# Side-chain edits in a minibinder against a head-tail connector protein

The target was the head-tail connector protein from Beijerinckiaceae.

Target sequence: MTDYIDLADLKAHLNIIGNDDDELLNSKISAASEWIDTWILPLDPLLPVPNPLREAVRKLAADFYEHRESSNNEATIETQFDVFILLLPYREFEF

Starting minibinder: SEYRRRLDDAEARLVRILKETKSRKVKLKALDIFERAFELGSRPDLKLLAEIEREVEELEREAAEVAAAQ

Co-folded model of the target and the binder:
Amino acid sequence: MTDYIDLADLKAHLNIIGNDDDELLNSKISAASEWIDTWILPLDPLLPVPNPLREAVRKLAADFYEHRESSNNEATIETQFDVFILLLPYREFEF
Amino acid sequence: SEYRRRLDDAEARLVRILKETKSRKVKLKALDIFERAFELGSRPDLKLLAEIEREVEELEREAAEVAAAQ
């Protein structure tokens, strides 16, 4: 399982300076990466993660972190739409 | 292909609804439909596509009615 962004990337996105939530933030990056993997074609592990997928993980992990008290760890409606839009080019087509 | 064209159209209409509506209820419905439409790109189903197209049309009408009431 490849994390699509690193901790420093997410902390910069959230404007977080301290280290108190590092383990939590990493768990949110992993959760977001795994969620996105369920919707897209397998990526070539020898190539860099495409920038739209990195942005999708960044948005989703940030939303998970800011709403971490939610009963189901569900991203906001707007974030889910933004993420799906970023995923569209990577969806498998059978036709 | 015709299937891909129909699916792309439905998805684009849902994105438009999301961006234009101020109603949380309409946004939630649009997201639910979009998730099912997204899966149809991977697992084609003409019957489900037709259902999604009807749901999108109905949601467009609902969104217009909500907008007019505001």

All structures and binding outcomes described here were predicted by computation, and none was measured in an assay.

## A37K

Ala37, in the binder's second helix, made only glancing contact with the target's Arg91. The edit to lysine gave a worse predicted binder, and no reliable complex emerged. A long, positive side chain may have been crowded or repelled beside the arginine.

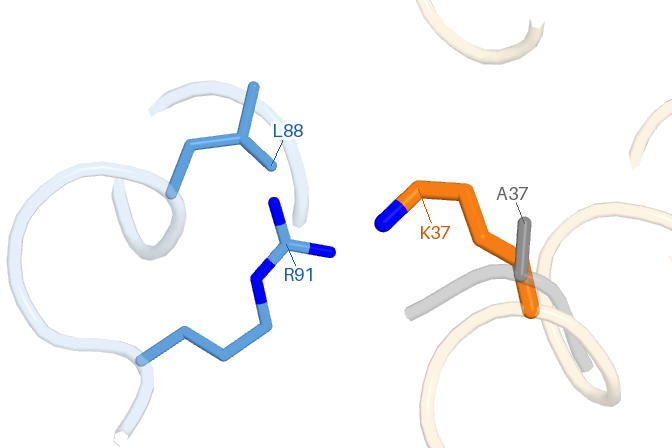
A37K overlaid on the earlier pose near target Leu88 and Arg91, with the old side chain gray, the new one orange and target residues blue. Each close-up shows one of several predicted models, with close polar atoms joined by dashes; a bond that most other predictions lack is treated as absent in the text.

## G41D

Gly41, a turn further along, lay lightly against the target's Arg91, Glu92, Phe93 and Glu94. The G41D variant was predicted to lose affinity. It could not be placed with confidence, which suggested either a lack of room or repulsion by the glutamates.

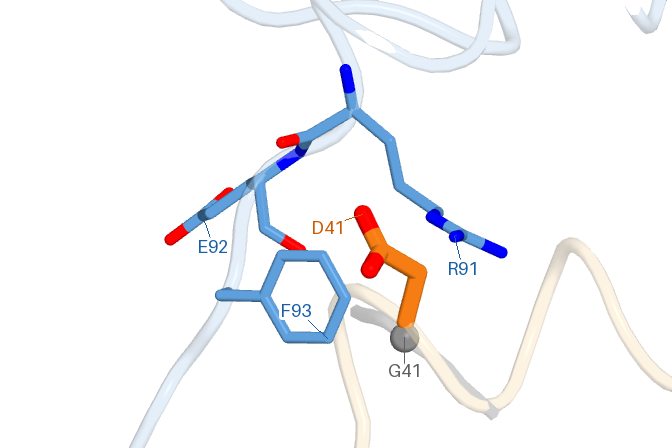
G41D overlaid on the earlier pose, with target Arg91, Glu92 and Phe93.

## G41V

The same glycine, bordering target residues 91 to 94, became valine. For G41V, the model expected binding to fall. Again no dependable pose was found. Since charged and nonpolar replacements both fared poorly, size was the likelier shared problem.

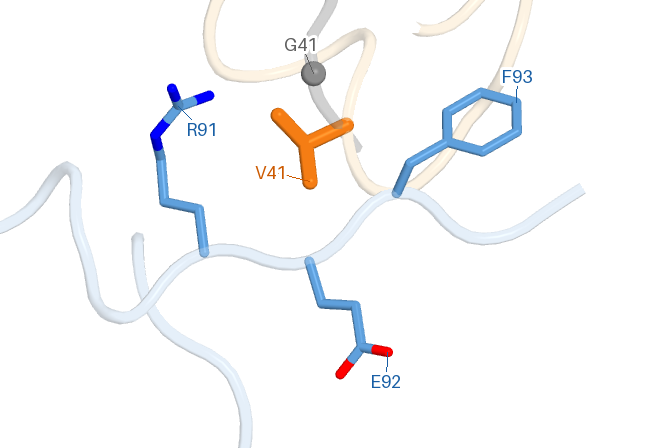
G41V beside target Arg91, Glu92 and Phe93.

## E39L

The binder's Glu39, in the second helix, rested against the target's Trp39. Replacing it with leucine brought essentially no change in predicted binding, and the starting design remained the current lead. Leucine still met the tryptophan, while binder Val15 and Lys27 lost packing and Ser42 lost a hydrogen bond. A more hydrophobic neighbor for this ring seemed to offer no net benefit.

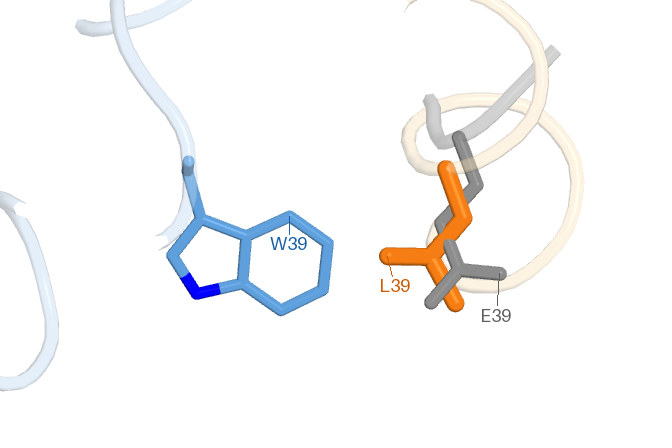
E39L beside target Trp39.

## S42T

Ser42, late in the second helix, hydrogen-bonded to the backbone of the target's Glu92 through both its backbone and its side chain. The S42T variant was predicted to keep about the affinity of the current lead and was not retained. Threonine only brushed target Arg91 and Glu92, and binder Pro44 left target Glu94. The serine's hydrogen bonds were apparently dispensable.

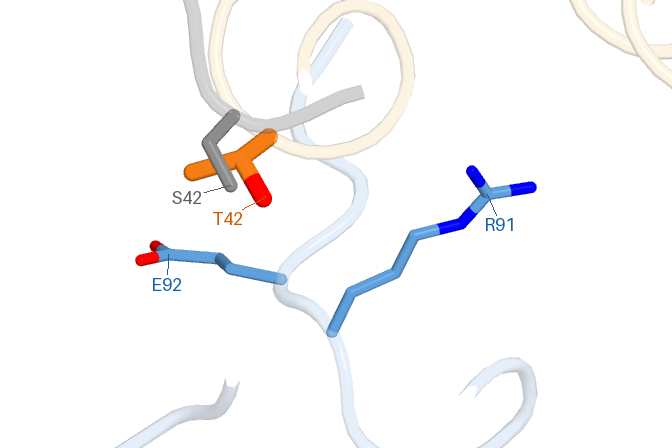
S42T near target Arg91 and Glu92.

## E35Y

Glu35, midway along the second helix, lay against the target's Phe84. For E35Y, the model expected binding to hold, so the current lead stood. Tyrosine reached target Trp35, Trp39, Gln80 and Phe84 and hydrogen-bonded to the glutamine. The contacts did not explain why this broader footprint brought no gain.

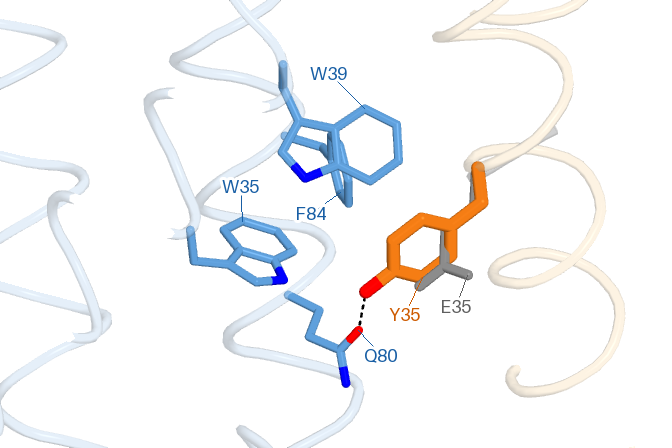
E35Y among target Trp35, Trp39, Gln80 and Phe84.

## E35K

The same glutamate beside target Phe84 was changed to lysine. The result was a better predicted binder, which became the current lead. Lys35 lay against target Trp39 and Phe84 and hydrogen-bonded to Gln80, although binder Pro44 lost its contact with target Glu94. Tyrosine had made similar contacts without benefit, so the difference may have been charge, with the target's acidic Glu74 nearby.

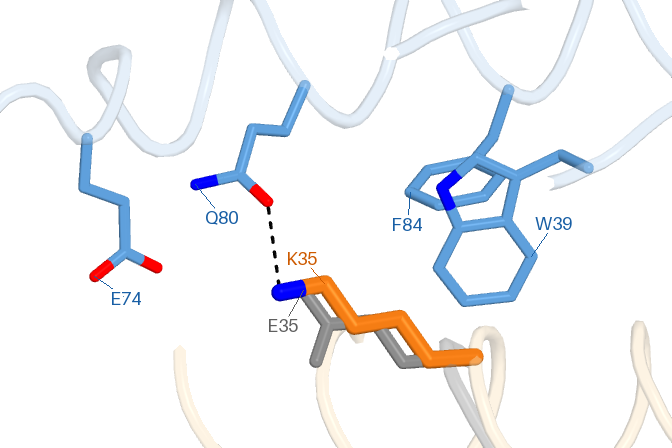
E35K with target Trp39, Glu74, Gln80 and Phe84.

## V15M and E39D

In the current lead, Val15 of the first helix grazed target Phe81, and Glu39 contacted target Trp39. The variant with both V15M and E39D was predicted to keep roughly the same affinity and was set aside. Methionine settled against target Phe81 and Ile85, whereas the shorter aspartate scarcely reached Trp39. The effects may have cancelled, or both may have been small.

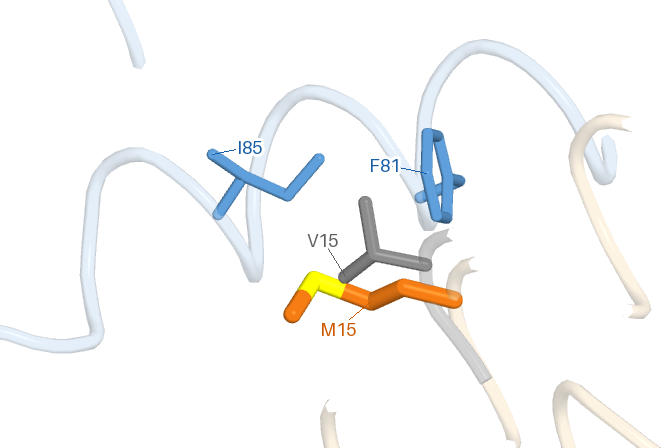
V15M beside target Phe81 and Ile85.

## L18S and L28E

Leu18 in the first helix touched target Phe81, and Leu28 in the second touched target Ile77. For L18S with L28E, the model expected binding to rise, and both edits were carried forward. Serine and glutamate kept the same partners, while binder Lys27 lost its salt bridge to target Glu78. These contacts did not account for the gain, and neither edit could be credited alone. Both sites may have been exposed enough to suit polar side chains.

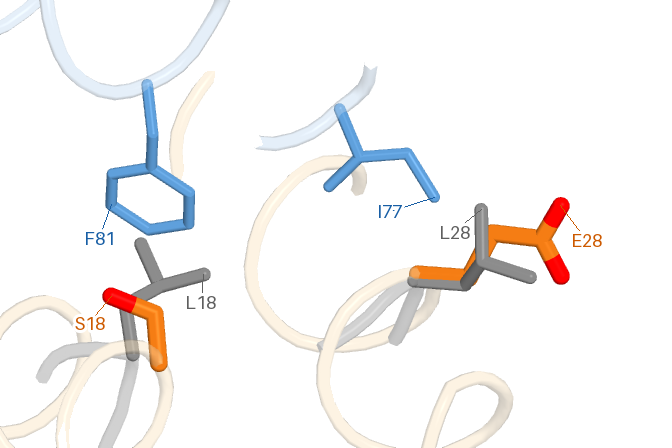
L18S and L28E with target Ile77 and Phe81.

## F34I

Phe34, in the second helix, sat against the target's Phe81, Phe84 and Leu88. Isoleucine here made a worse predicted binder. It reached only Phe81. Binder Phe38 also lost its backbone hydrogen bond to target Arg91, and Glu39 left target Trp39, though binder Asp8 gained a salt bridge to Arg91. The smaller, branched side chain probably could not span the hydrophobic patch as a ring did.

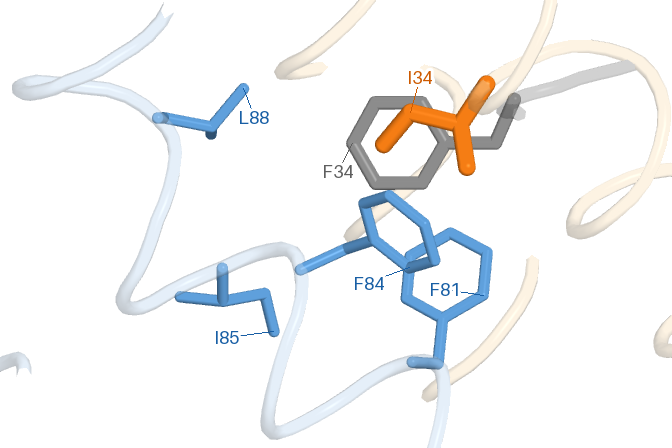
F34I facing target Phe81, Phe84, Ile85 and Leu88.

## L7W and K27G

Leu7 in the first helix contacted target Phe93, while Lys27 in the second skimmed target Ile77, Glu78 and Phe81. The variant combining L7W and K27G was predicted to lose affinity. Tryptophan stayed on Phe93, glycine had only faint contact with Ile77 and Phe81, and binder Glu39 parted from target Trp39. Glycine may have loosened the helix, or tryptophan may have been too bulky, but the edits were not tested separately.

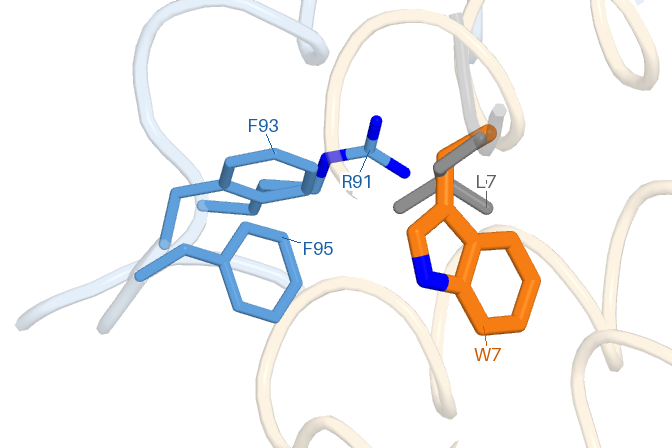
L7W near target Arg91, Phe93 and Phe95.

## E39P

The binder's Glu39, still against target Trp39 in the current lead, became proline. For E39P, the model expected binding to rise, and this variant took over as the current lead. Proline made no persistent target contact. Binder Arg4 exchanged packing on target Phe93 for a salt bridge with Glu92, Leu7 also left Phe93, and Ser42 lost its backbone bond to Glu92. Leucine and aspartate had brought no evident gain here, so proline, which often bends a helix, may have acted through the backbone.

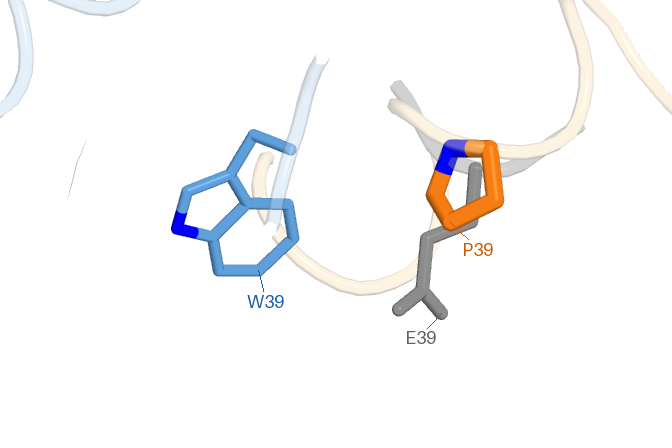
E39P near target Trp39.

## K27L and F38A

Lys27 lightly touched target Ile77, Glu78 and Phe81. Phe38, further along the second helix, nestled among target Trp39, Phe84, Leu87, Leu88 and Arg91, with a backbone hydrogen bond to the arginine. Together, K27L and F38A gave a far worse predicted binder. No credible complex remained. Removal of the enclosed ring was the likelier cause, although this pair could not establish that.

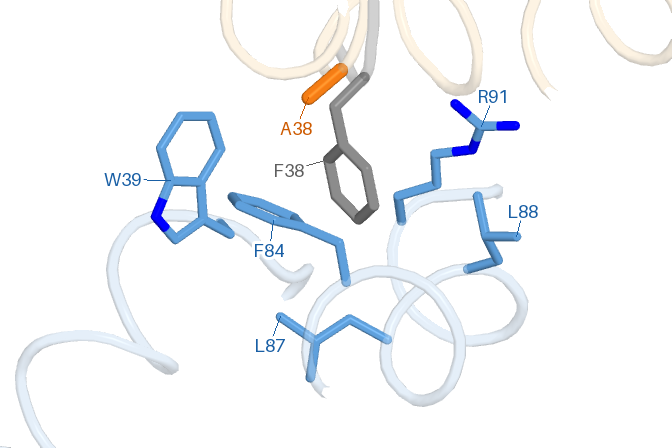
F38A overlaid on the earlier pose, with target Trp39, Phe84, Leu87, Leu88 and Arg91.

## E11K and S42H

Glu11 in the first helix formed a salt bridge with target Arg91, and Ser42 now only grazed target Arg91 and Phe93. The variant carrying E11K and S42H was predicted to lose a great deal of affinity. Lys11 lay on target Leu88 with no salt bridge, while His42 made a backbone hydrogen bond to target Arg91 and touched Glu92 and Phe95. Among other rearrangements, binder Leu31 lost target Phe84 and Phe38 lost target Trp39. Charge reversal beside the arginine was a plausible cause, but histidine's bulk may have contributed.

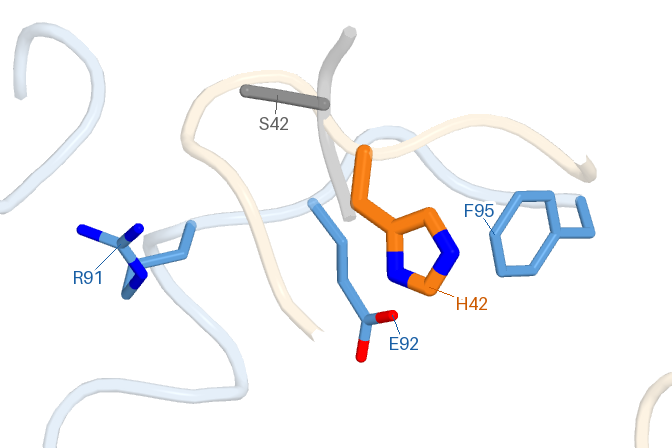
S42H with target Arg91, Glu92 and Phe95.

## F38S

The binder's Phe38, in its pocket between target Trp39, Phe84, Leu87, Leu88 and Arg91, was now edited alone. For F38S, the model expected binding to fall sharply. The variant had no trustworthy pose. A small polar side chain presumably left the pocket unfilled, which supported the earlier suspicion about F38A.

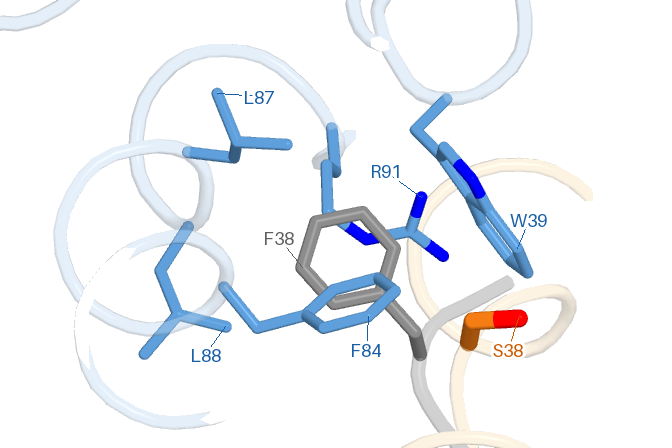
F38S among target Trp39, Phe84, Leu87, Leu88 and Arg91.

## E11R and K35P

Binder Glu11 paired with target Arg91, while Lys35 touched target Trp39 and Phe84 and hydrogen-bonded to Gln80. E11R with K35P produced a far worse predicted binder, for which no bound arrangement was convincing. Arginine may have repelled Arg91, and proline both removed the lysine's amino group and risked distorting the middle of the binding helix. Either could have been responsible.

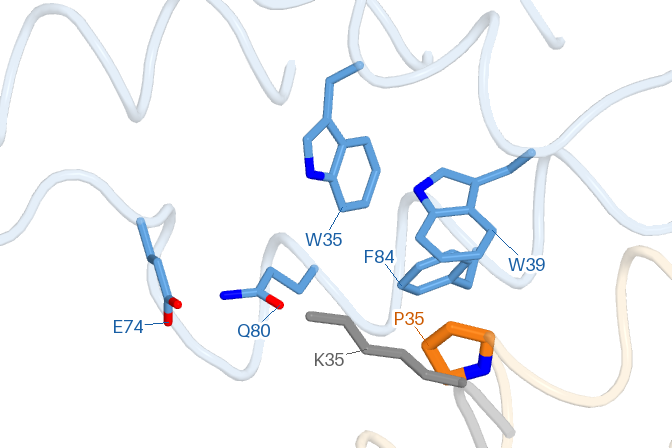
K35P with target Trp35, Trp39, Glu74, Gln80 and Phe84.

## A30E

Ala30, in the second helix, sat against target Phe81. The A30E variant was predicted to suffer a large loss of affinity. Glutamate hardly met the ring, and the binder shifted. New packing appeared elsewhere, but binder Glu11 lost its salt bridge, Phe34 its contact with Phe81, and Lys35 its hydrogen bond. There was probably no room for a larger, charged group against this aromatic surface.

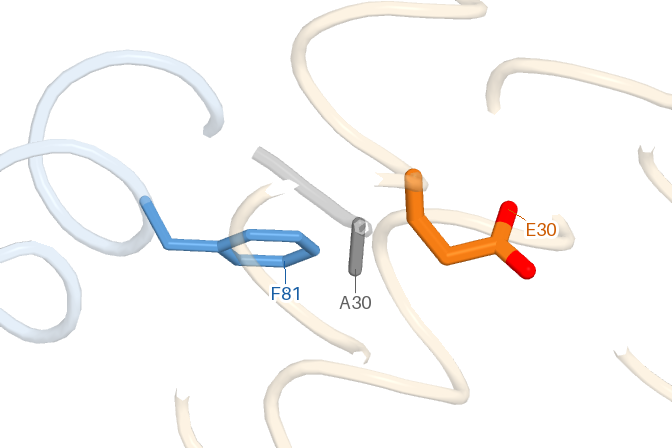
A30E beside target Phe81.

## F34Y

The binder's Phe34, against target Phe81, Phe84 and Leu88, became tyrosine. For F34Y, the model expected binding to rise, and the edit was kept. Tyr34 held Phe81 and Phe84 but not Leu88, and binder Val15 lost target Ile85. The contrast with isoleucine suggested that an aromatic ring mattered, but the contacts did not reveal why the hydroxyl helped.

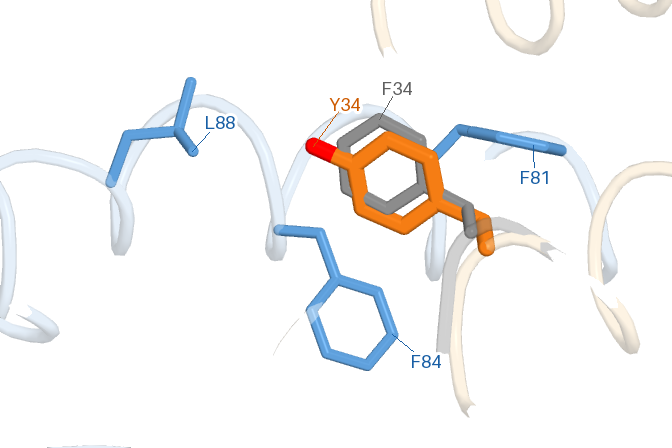
F34Y facing target Phe81, Phe84 and Leu88.

## The final design

The best design overall carried L18S, L28E, F34Y, E35K and E39P. It was predicted to bind far better than the starting design, with a confidently modelled interface.

Final sequence: SEYRRRLDDAEARLVRISKETKSRKVKEKALDIYKRAFPLGSRPDLKLLAEIEREVEELEREAAEVAAAQ

In this complex, binder Lys35 also formed a salt bridge with target Glu74, Lys27 again paired with target Glu78, and Pro39 rested on target Trp39.

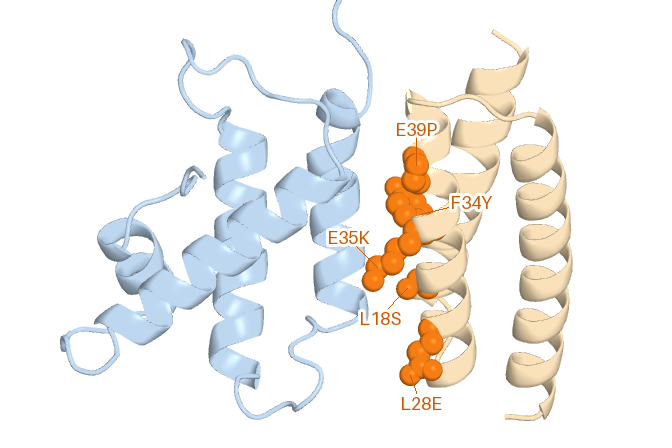
The final complex, with the target pale blue, the binder pale orange and side chains that differ from the start as orange spheres.

## What this target wants from a binder

The predictions favored a hydrophobic helix face laid across the target's Trp39, Ile77, Phe81, Phe84, Leu87 and Leu88. On the binder, this meant phenylalanine at 38, an aromatic ring at 34 (preferably tyrosine) and Leu31, which made broad contact but was never edited. Small residues were preferred at 30, 37 and 41.

Around that core, the predictions favored complementary charges: lysine at 35 near target Glu74 and probably glutamate at 11 opposite target Arg91, although position 11 was changed only in paired edits. Ser18 and Glu28 were favored together, and proline was favored at 39.

The predictions argued against shrinking the rings at binder positions 34 and 38, or adding bulk or charge at the small sites. With less certainty, they also disfavored a positive charge at 11, glycine at 27 and proline at 35.